Target, a flavodoxin from Lachnospiraceae: MKEKSMMRYKVVFASRTGNTELLAKKIYHAIDDPSKDIERISSSTSAFDADVYLVGFWVDRGTCSPEVMDFLDSIHNKDVILFGTCGTGQDEIYYNRLTRMISGLVPGDNRYLGTYLCQGKMPMTVRKRYEEWLKDEKMAARAEYMIRNFDEALLHPNEQDLDCAVGFVHRMLEKCSLSGGRELNTKE

Starting antibody Fv: VH: EVQLVESGGALVQPGRSLRLSCAASGFTFSQYFMHWVRQAPGKGLEWVSGIIDNNTYIGYADSVKGRFTISRDNAKNSLYLQVNSLRAEDTALYYCVKESLGFSDDGGLPFYFDYWGQGTLVTVSS VL: DIVMTQFPLSLPVTPGEPASISCRSSQSLLDPYGDSFLDWYLQKPGQSPQLLIYLASNRASGVPDRFSGSGSGTDFTLKISRVEAEDVGVYYCMQSLYDATFGQGTRLEIK

Here is the predicted structure of the unmutated complex.
């Protein structure tokens, strides 16, 4: 009876504009094991009812949202995979910095396996802000750049981003070292 | 690893010109805003100019408007500052500076200068 | 033309004790979405400046948690809970709402 609430995999996510939810649902369906669950983060979300947590976040100013921080802090002695979206299209330096910042929130008794990031669309209130900045000569050059990035972000997450997320997750699940089914490694 | 290496600083007489250069490596230069920040001997930091990912400038400090020109060559991973009509008060260590592009899905514009070069010294003296 | 004013300009501190540096802007740095566009940098002797705090209160990667930033709008504070010898240098606040401007700097020295 109580074993029915224990899953092998659990996808847990926070999403503001639907970007991270889209990734989370794609990842959930790609897990080839019926012992899986998916849940939007809430105050009642459990961190002790699965062996592997796949945690989805959206980037806010170089970090994740408070509910994701709180949830990560509550995970202990588990395998953890992170995935997320951000509005800025970036090279490896920015995504590596985000990865270091957010993976650093995972308590040390867990085995952190990796992070996947892709661009995601931003809300229209952001574009309206940039359009107002075009009228300000001190902000206009920056606003032109930000509008170009906003317009590119509207195309994301696209099918390639979703396919890459699936490939990443499959590679991480192969690394879980789940022979025997229940053993979890803690890095230090 | 991000590296920014400035060159072109020299000892010159007032009214002369120099071209400062910054060679960038370890990141995709063409995707980032770049700046020049200077520091006069024994004094604080002064932003000089900034440029977006192409040759559209962000602005110039009032003290250098009309005399200094910022530019970049993305094919060469290089940032430039043409400094004309130099004055004694332009004496400073000139830093090449990379802006961070870290912002969120809600589109805030937090920028900060995450990598600085070692600087190139310009001395304007009669 | 946003003027940034720091106080004090010179701050001698006994190792292990707290330090507090103030920064005031001539106009609000608050954007319509609630963020204050104020950063803190440390320039150690003989080095280029390095970022400590962004958006008033967020620590940059690798910055010890003894550093904290607070404030909003026009009045900001950088605190060091326990000063260490490696904290010696000049601290600058910078506004990033428009073309960047820096405070005059606060020189922190060990007594």
């Amino acid at each position: 009876m109580k074993e029915k609430s224990m899953m092998r995999y659990k996808v847990v996510f926070a999403s503001r504009t639907g970007n991270t939810e889209l990734l989370a649902k794609k990842i959930y369906h790609a897990i080839d094991d019926p012992s899986k669950d998916i849940e939007r983060i809430s105050s009642s979300t459990s961190a002790f009812d699965a062996d592997v947590y796949l945690v989805g976040f959206w980037v806010d100013r170089g970090t994740c949202s408070p509910e994701v921080m709180d949830f990560l802090d509550s995970i202990h002695n588990k395998d953890v995979i992170l995935f997320g979206t951000c509005g800025t299209g970036q090279d490896e330096i920015y995504y590596n910095r985000l990865t270091r910042m957010i993976s650093g929130l995972v308590p040390g008794d867990n085995r952190y396996l990796g992070t996947y990031l892709c661009q995601g669309k931003m809300p229209m209130t952001v574009r309206k802000r940039y359009e107002e900045w075009l009228k300000d000569e001190k902000m206009a050059a920056r606003a032109e750049y930000m509008i170009r990035n906003f317009d590119e972000a509207l195309l994301h997450p696209n099918e390639q981003d979703l396919d890459c997320a699936v490939g990443f997750v499959h590679r991480m699940l192969e690394k879980c070292s789940l022979s025997g089914g229940r053993e979890l490694n803690t890095k230090e | 690893e991000v590296q920014l290496v400035e060159s072109g600083g020299a000892l010159v007489q007032p009214g002369r010109s120099l071209r400062l250069s910054c060679a960038a490596s370890g990141f995709t230069f063409s995707q980032y805003f770049m700046h020049w920040v200077r520091q006069a001997p024994g004094k604080g930091l002064e932003w000089v100019s900034g440029i977006i990912d192409n040759n559209t400038y962000i602005g110039y400090a009032d003290s250098v408007k009309g005399r200094f020109t910022i530019s970049r060559d993305n094919a060469k991973n290089s940032l430039y500052l043409q400094v004309n009509s130099l004055r004694a008060e332009d004496t400073a260590l000139y830093y090449c500076v990379k802006e961070s592009l870290g912002f969120s899905d809600d589109g805030g514009l937090p920028f900060y200068f995450d990598y600085w070069g070692q600087g190139t010294l310009v001395t304007v003296s009669s | 033309d946003i003027v940034m004013t720091q106080f004090p300009l010179s701050l001698p501190v006994t190792p292990g004790e707290p330090a507090s540096i103030s920064c005031r802007s001539s106009q609000s740095l608050l954007d319509p979405y609630g963020d204050s566009f104020l950063d803190w940098y440390l320039q150690k002797p003989g080095q280029s400046p390095q970022l400590l705090i962004y958006l008033a209160s967020n620590r940059a990667s690798g910055v010890p948690d003894r550093f904290s930033g607070s404030g909003s709008g026009t009045d900001f504070t950088l605190k060091i809970s326990r000063v260490e010898a490696e904290d010696v240098g000049v601290y600058y606040c910078m506004q990033s709402l428009y073309d960047a401007t820096f405070g005059q700097g606060t020189r922190l020295e060990i007594k």

The site took in target loops around R16, V59–R61 and C86–D91, and helices carrying I93–R97 and T125–R148. CDR-H3 made much of the starting interface, with CDR-H1 and CDR-H2 beside target I93, R142 and Y145, and VL beside target R61, R129 and M139. Binder residues are marked VH or VL and numbered sequentially along each chain, not by an antibody scheme. All structures and outcomes here came from computational prediction, with nothing measured in an assay.

The first design combined VH S104G and G108T and was a better predicted binder than the start. VH S104 had rested against target D60 and R61, whereas the glycine made a backbone hydrogen bond to target G87, as did neighbouring VH F103. VH T108 only grazed target R61. Glycine's flexibility may have let the backbones pair, though neither mutation was tested alone. This became the running best.

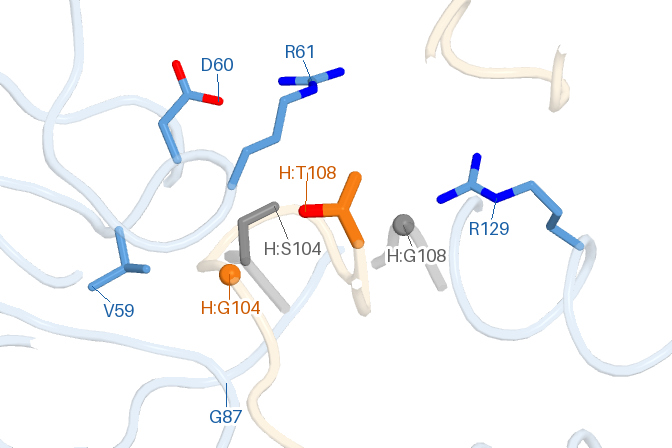
VH S104G and G108T near target V59, D60, R61, G87 and R129, with old side chains gray, new ones orange and target residues blue. Dashes in these pictures mark polar contacts in a single prediction; the text follows the consensus of the predictions, so the two can differ.

VH S100F gave a better predicted binder and was carried forward. The CDR-H3 serine had hydrogen-bonded to target R97, and the phenylalanine lay against both R97 and Y94. An aromatic ring can cover a tyrosine and the flat end of an arginine, which probably outweighed the lost bond.

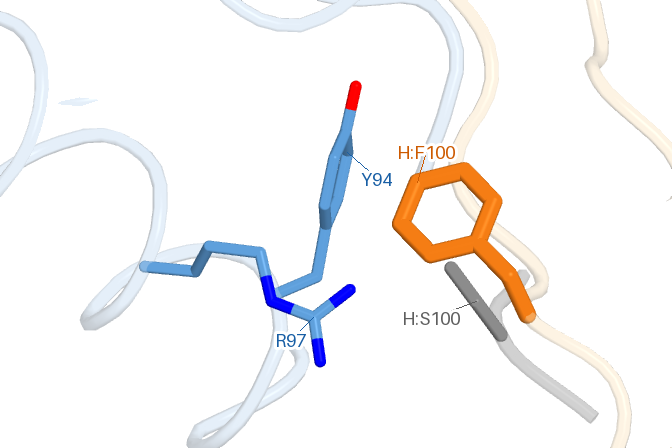
VH S100F with target Y94 and R97.

With VH T108S, predicted binding was about level with the running best. Serine kept the threonine's contact with target R61 and added a hydrogen bond to its backbone. The threonine's methyl group seemed to matter little, and the running best stood.

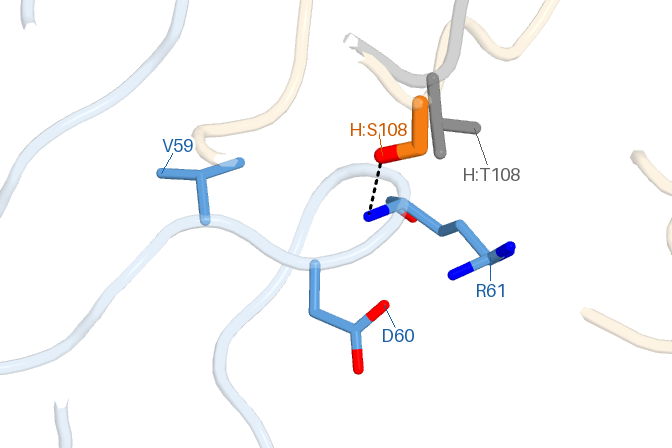
VH T108S beside target V59, D60 and R61.

VH D106A, P110E and F111L together made a better predicted binder, the new running best. VH A106 still touched target R16 but gave up the aspartate's salt bridge to it and its contact with target W58. VH P110 had made no lasting contact, while the glutamate lay against target R61 and Y94 and hydrogen-bonded to Y94 and the G62 backbone. VH L111 lost the phenylalanine's contacts with target W133, M139, R142 and M146. Nearby, VH T108 gained a hydrogen bond to target D60. The glutamate's bonds may have paid for the losses, but the three mutations were not separated.

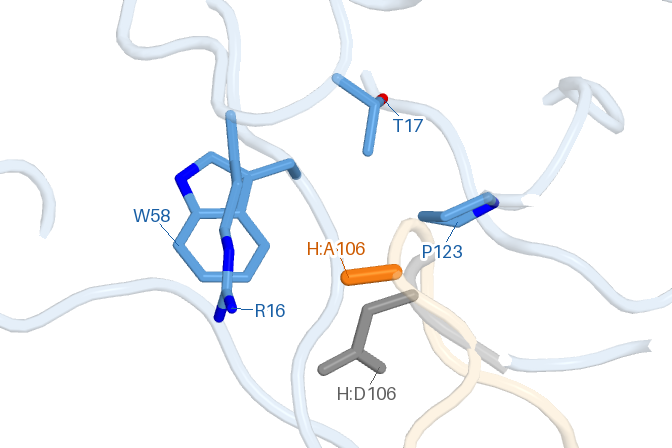
VH D106A with target R16, T17, W58 and P123.

VH Y32F, in CDR-H1, left predicted binding essentially unchanged and was not kept. Removing the hydroxyl removed the hydrogen bond to target D91, and the ring alone held no consistent contact. That bond apparently contributed little.

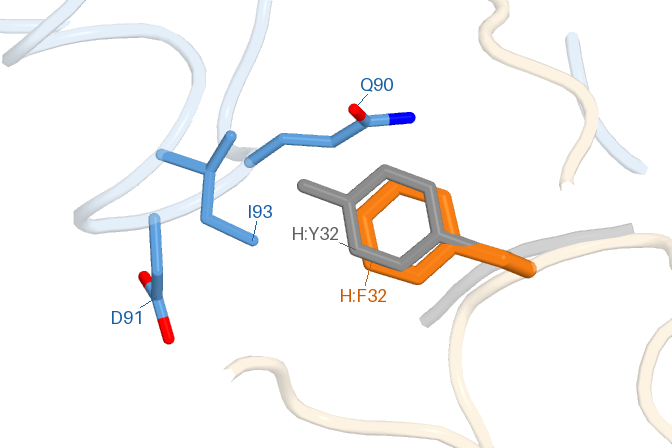
VH Y32F near target Q90, D91 and I93.

The framework mutation VL Y54W produced a comparable predicted binder, so the tyrosine stayed. Its hydrogen bond to the target R61 backbone gave way to tryptophan packing against that residue, while VH L109 lost its own backbone bond to R61. The broader ring may have offset the missing polar contacts.

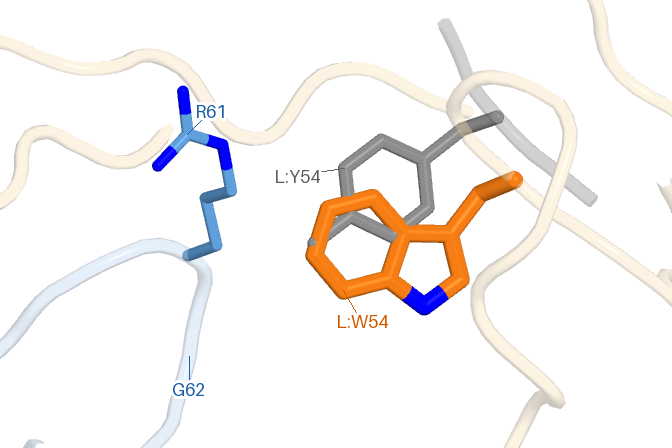
VL Y54W with target R61 and G62.

Pairing VH D105E with A106S made no appreciable difference to the prediction, and neither was retained. Like the aspartate, VH E105 hydrogen-bonded to target T17, N19 and T85 and paired its backbone with V59. VH S106 added hydrogen bonds to target D60, but VH G104 lost its bond to target G87. This polar pocket appeared to accept either length of acidic side chain.

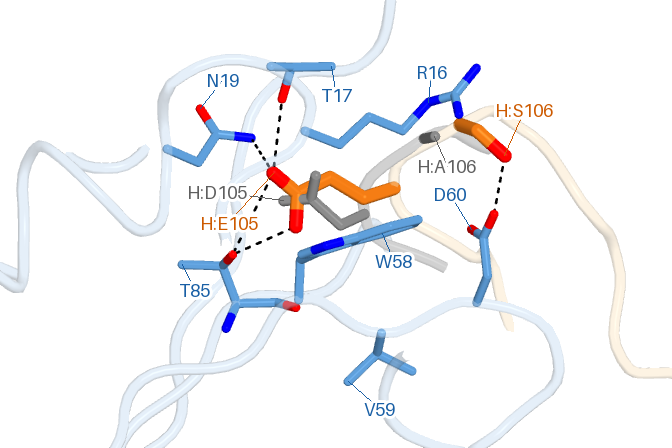
VH D105E and A106S among target R16, T17, N19, W58, V59, D60 and T85.

A design with VH F103L and VL D31Y was neither a better nor a poorer predicted binder, and was set aside. Leucine preserved the backbone bonds to target G87 and T88 and still reached target M122, Y130, M146 and N149, suggesting that this hydrophobic pocket did not require a ring. In CDR-L1, the tyrosine traded a salt bridge with target R129 for contact with target W133, D136 and M139, including a hydrogen bond to D136.

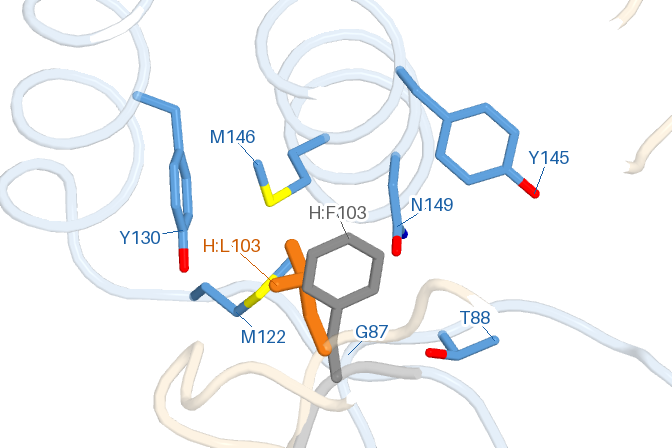
VH F103L with target G87, T88, M122, Y130, Y145, M146 and N149.

VH G102Y roughly matched the running best in predicted binding and did not replace it. Where glycine had only brushed target T88 and Y94, tyrosine lay against both and hydrogen-bonded to target D91. However, VH F103 lost contact with target Y130 and VH E110 its packing against target Y94. There was room for the ring, seemingly at its neighbours' expense.

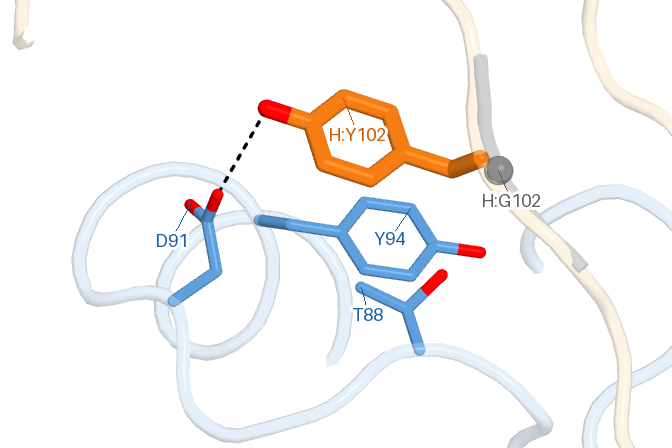
VH G102Y beside target T88, D91 and Y94.

VH F33Y, G107Y and L109Y yielded a far poorer predicted binder and were discarded. The Fv shifted on the target, moving VH residue 33 from target R142 and Y145 over to D60 and R61. VH G107 had sat lightly against target M122, V126, R129 and Y130, whereas the tyrosine made a backbone hydrogen bond to target T88. VH Y109 lacked the leucine's backbone bond to target R61, and VH D105, T108 and E110 also lost contacts. Added bulk in CDR-H3 may have prevented the loop from seating, though no single mutation could be blamed.

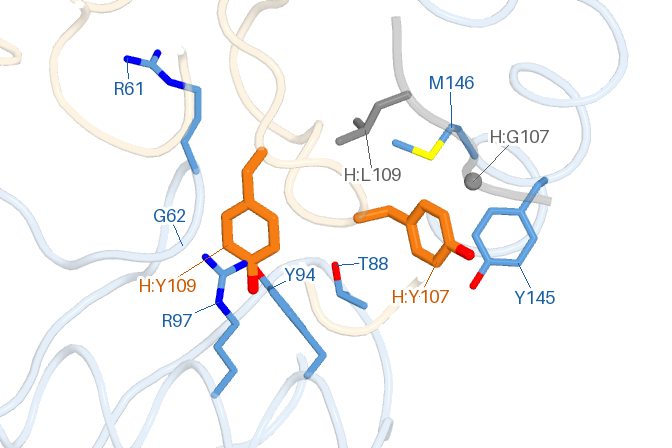
VH L109Y and G107Y, with the old binder laid onto the new pose, near target R61, G62, T88, Y94, R97, Y145 and M146.

Predicted binding held steady with VH F33W, which was not adopted. The phenylalanine had covered target R142 and Y145. Tryptophan covered R142 and A141 instead, while VH I52 lost contact with A141, so the larger ring appeared mainly to redistribute packing along this helix.

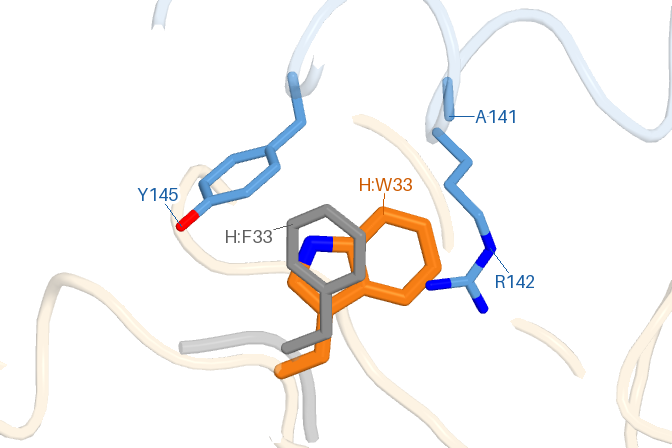
VH F33W against target A141, R142 and Y145.

Combining VH K98Y, VH D105W and VL Y98D made a much poorer predicted binder, and the running best stood. VH Y98 settled against target I93, which the lysine had hardly reached. VH W105 touched target R16, T17, W58 and P123 and kept the hydrogen bonds to T17 and V59, but lost those to N19 and T85. Backbone bonds from VH F103 to target T88 and from VH G104 to target G87 also went. In CDR-L3, VL D98 formed a salt bridge with target K138 but no longer reached D136 or M139. A bulky indole in the polar pocket was a plausible cause, although it was not isolated.

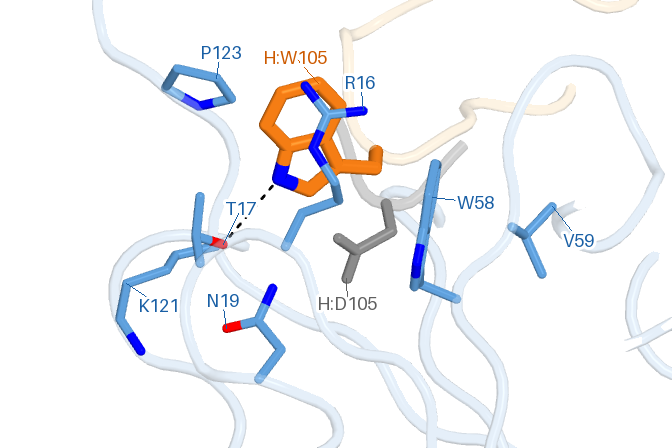
VH D105W with target R16, T17, N19, W58, V59, K121 and P123.

VL D31H with Y98R came out about even in predicted binding and was not carried forward. Histidine exchanged the salt bridge to target R129 for contact with target W133. Arginine replaced the tyrosine's hydrogen bond to target D136 with a salt bridge, staying against K138 but leaving M139. As with VL D31Y, the bridge from VL D31 looked replaceable.

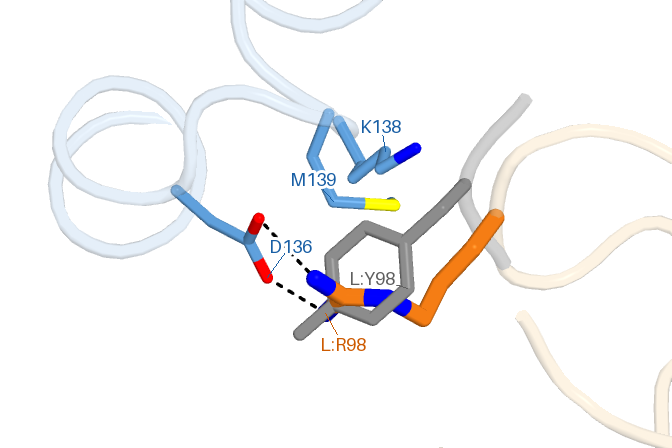
VL Y98R near target D136, K138 and M139.

The design carrying VH D105Q, VH D114R and VL F37W was a poorer predicted binder and was dropped. VH Q105 kept bonds to target V59 and T85 and reached the backbone of target C86, G120 and K121, but lost the hydrogen bonds to T17 and N19. VH R114 forfeited the aspartate's salt bridge with target R97, which paired with VH E110 instead. VL W37 touched target W133 much as phenylalanine had. Losing either acid could have been responsible.

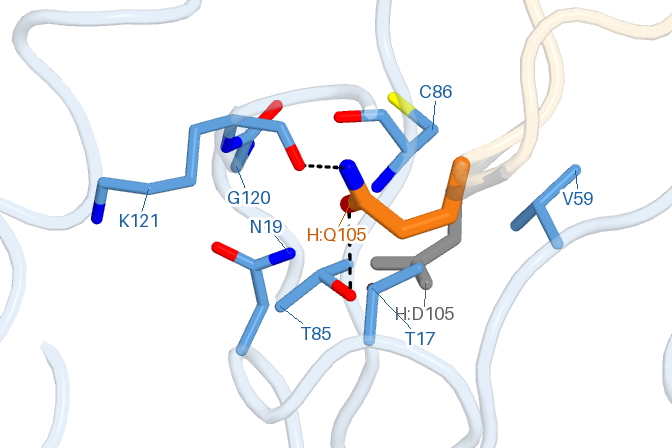
VH D105Q among target T17, N19, V59, T85, C86, G120 and K121.

VH T108E gave an equivalent predicted binder, and threonine was retained. The glutamate stayed against target R61 and gained a salt bridge with target R16, but swapped the hydrogen bond to target D60 for a close approach of like charges. Attraction and repulsion may have cancelled.

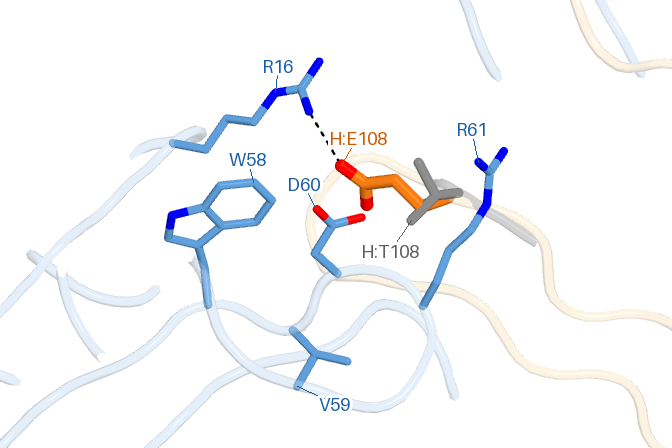
VH T108E with target R16, W58, V59, D60 and R61.

A poorer predicted binder resulted from VH Y57T and G107S, and neither was kept. In CDR-H2, both tyrosine and threonine only skimmed target A141. VH S107 remained near target V126 and R129 but no longer brushed M122 or Y130. Elsewhere, bonds from VH L109 to target R61, VL D35 to target R129 and VL Y98 to target D136 disappeared. The mutated residues' own contacts explained little, though the loop may have needed a backbone shape that glycine adopts more easily.

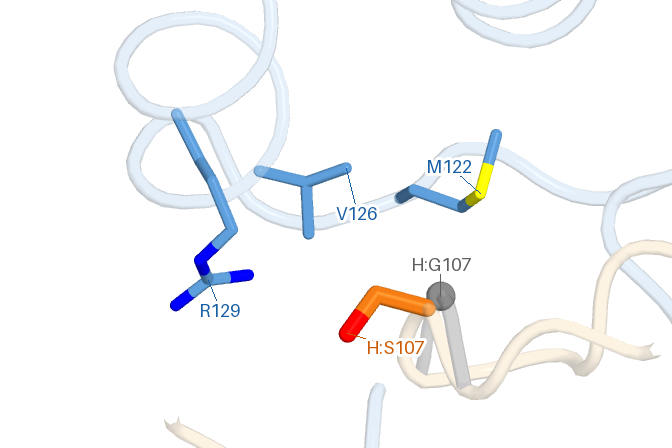
VH G107S near target M122, V126 and R129.

VH F103W with VL Y98M was on a par with the running best as a predicted binder and did not displace it. Tryptophan occupied the same pocket, adding contact with target Y145 and a hydrogen bond to Y130 while loosening its hold on T88. Methionine kept contact with target K138 but lost D136 and M139, and VL D99 formed a salt bridge with K138. Both positions seemed tolerant of substitution.

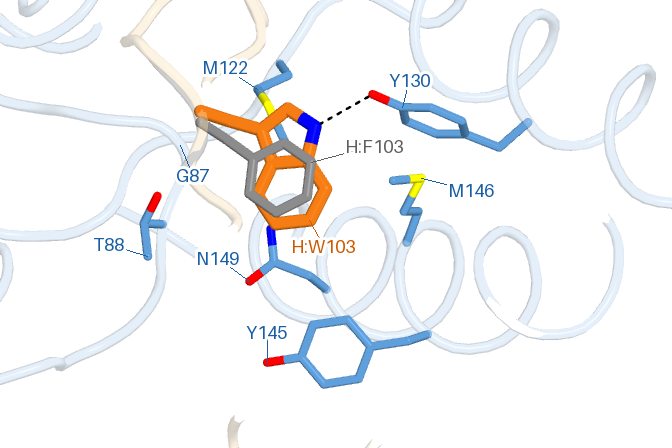
VH F103W with target G87, T88, M122, Y130, Y145, M146 and N149.

The best design overall was the fourth, carrying VH S100F, S104G, D106A, G108T, P110E and F111L, all in CDR-H3. It was a far better predicted binder than the start, with a confidently modelled interface.

Final Fv: VH: EVQLVESGGALVQPGRSLRLSCAASGFTFSQYFMHWVRQAPGKGLEWVSGIIDNNTYIGYADSVKGRFTISRDNAKNSLYLQVNSLRAEDTALYYCVKEFLGFGDAGTLELYFDYWGQGTLVTVSS VL: DIVMTQFPLSLPVTPGEPASISCRSSQSLLDPYGDSFLDWYLQKPGQSPQLLIYLASNRASGVPDRFSGSGSGTDFTLKISRVEAEDVGVYYCMQSLYDATFGQGTRLEIK

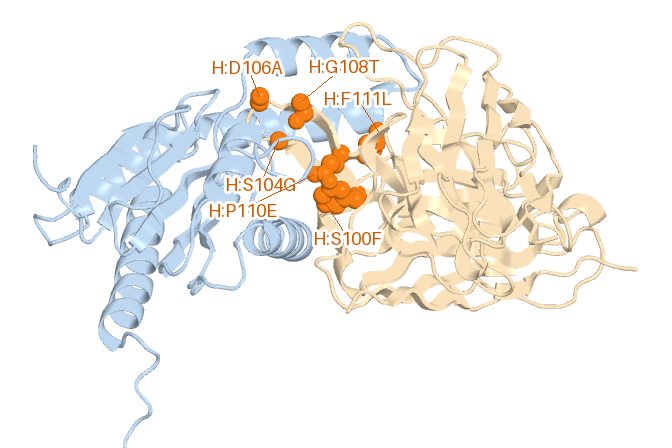
The final complex, with the target pale blue, the binder pale orange and side chains that differ from the start shown as orange spheres.

The predictions favor a binder whose CDR-H3 carries the interface, with VH F103 and G104 pairing their backbones with target G87 and T88, and VH D105 with target V59. They favor an aromatic ring at VH 100 against target Y94, the only gain traced to a single mutation. VH 103 suits a hydrophobic side chain facing target M122, Y130 and M146, whether leucine, phenylalanine or tryptophan. VH 105 suits aspartate or glutamate, bonding to target T17, N19 and T85. Glycine at VH 104 and a glutamate at VH 110 reaching target G62 and Y94 were also favored, each as part of a combination.

Around this core, VH F33 lay on target R142 and Y145, and the acids VH D53, E99 and D114 and VL D35 paired with target arginines. VH 32 and 108 and VL 31 and 54 tolerated the substitutions tried without predicted gain, so added contacts alone were not enough. The predictions argue against replacing VH G107, crowding the loop with tyrosines at VH 107 and 109, or giving up the acids at VH 105 and 114, although each of these warnings rests on designs with several mutations.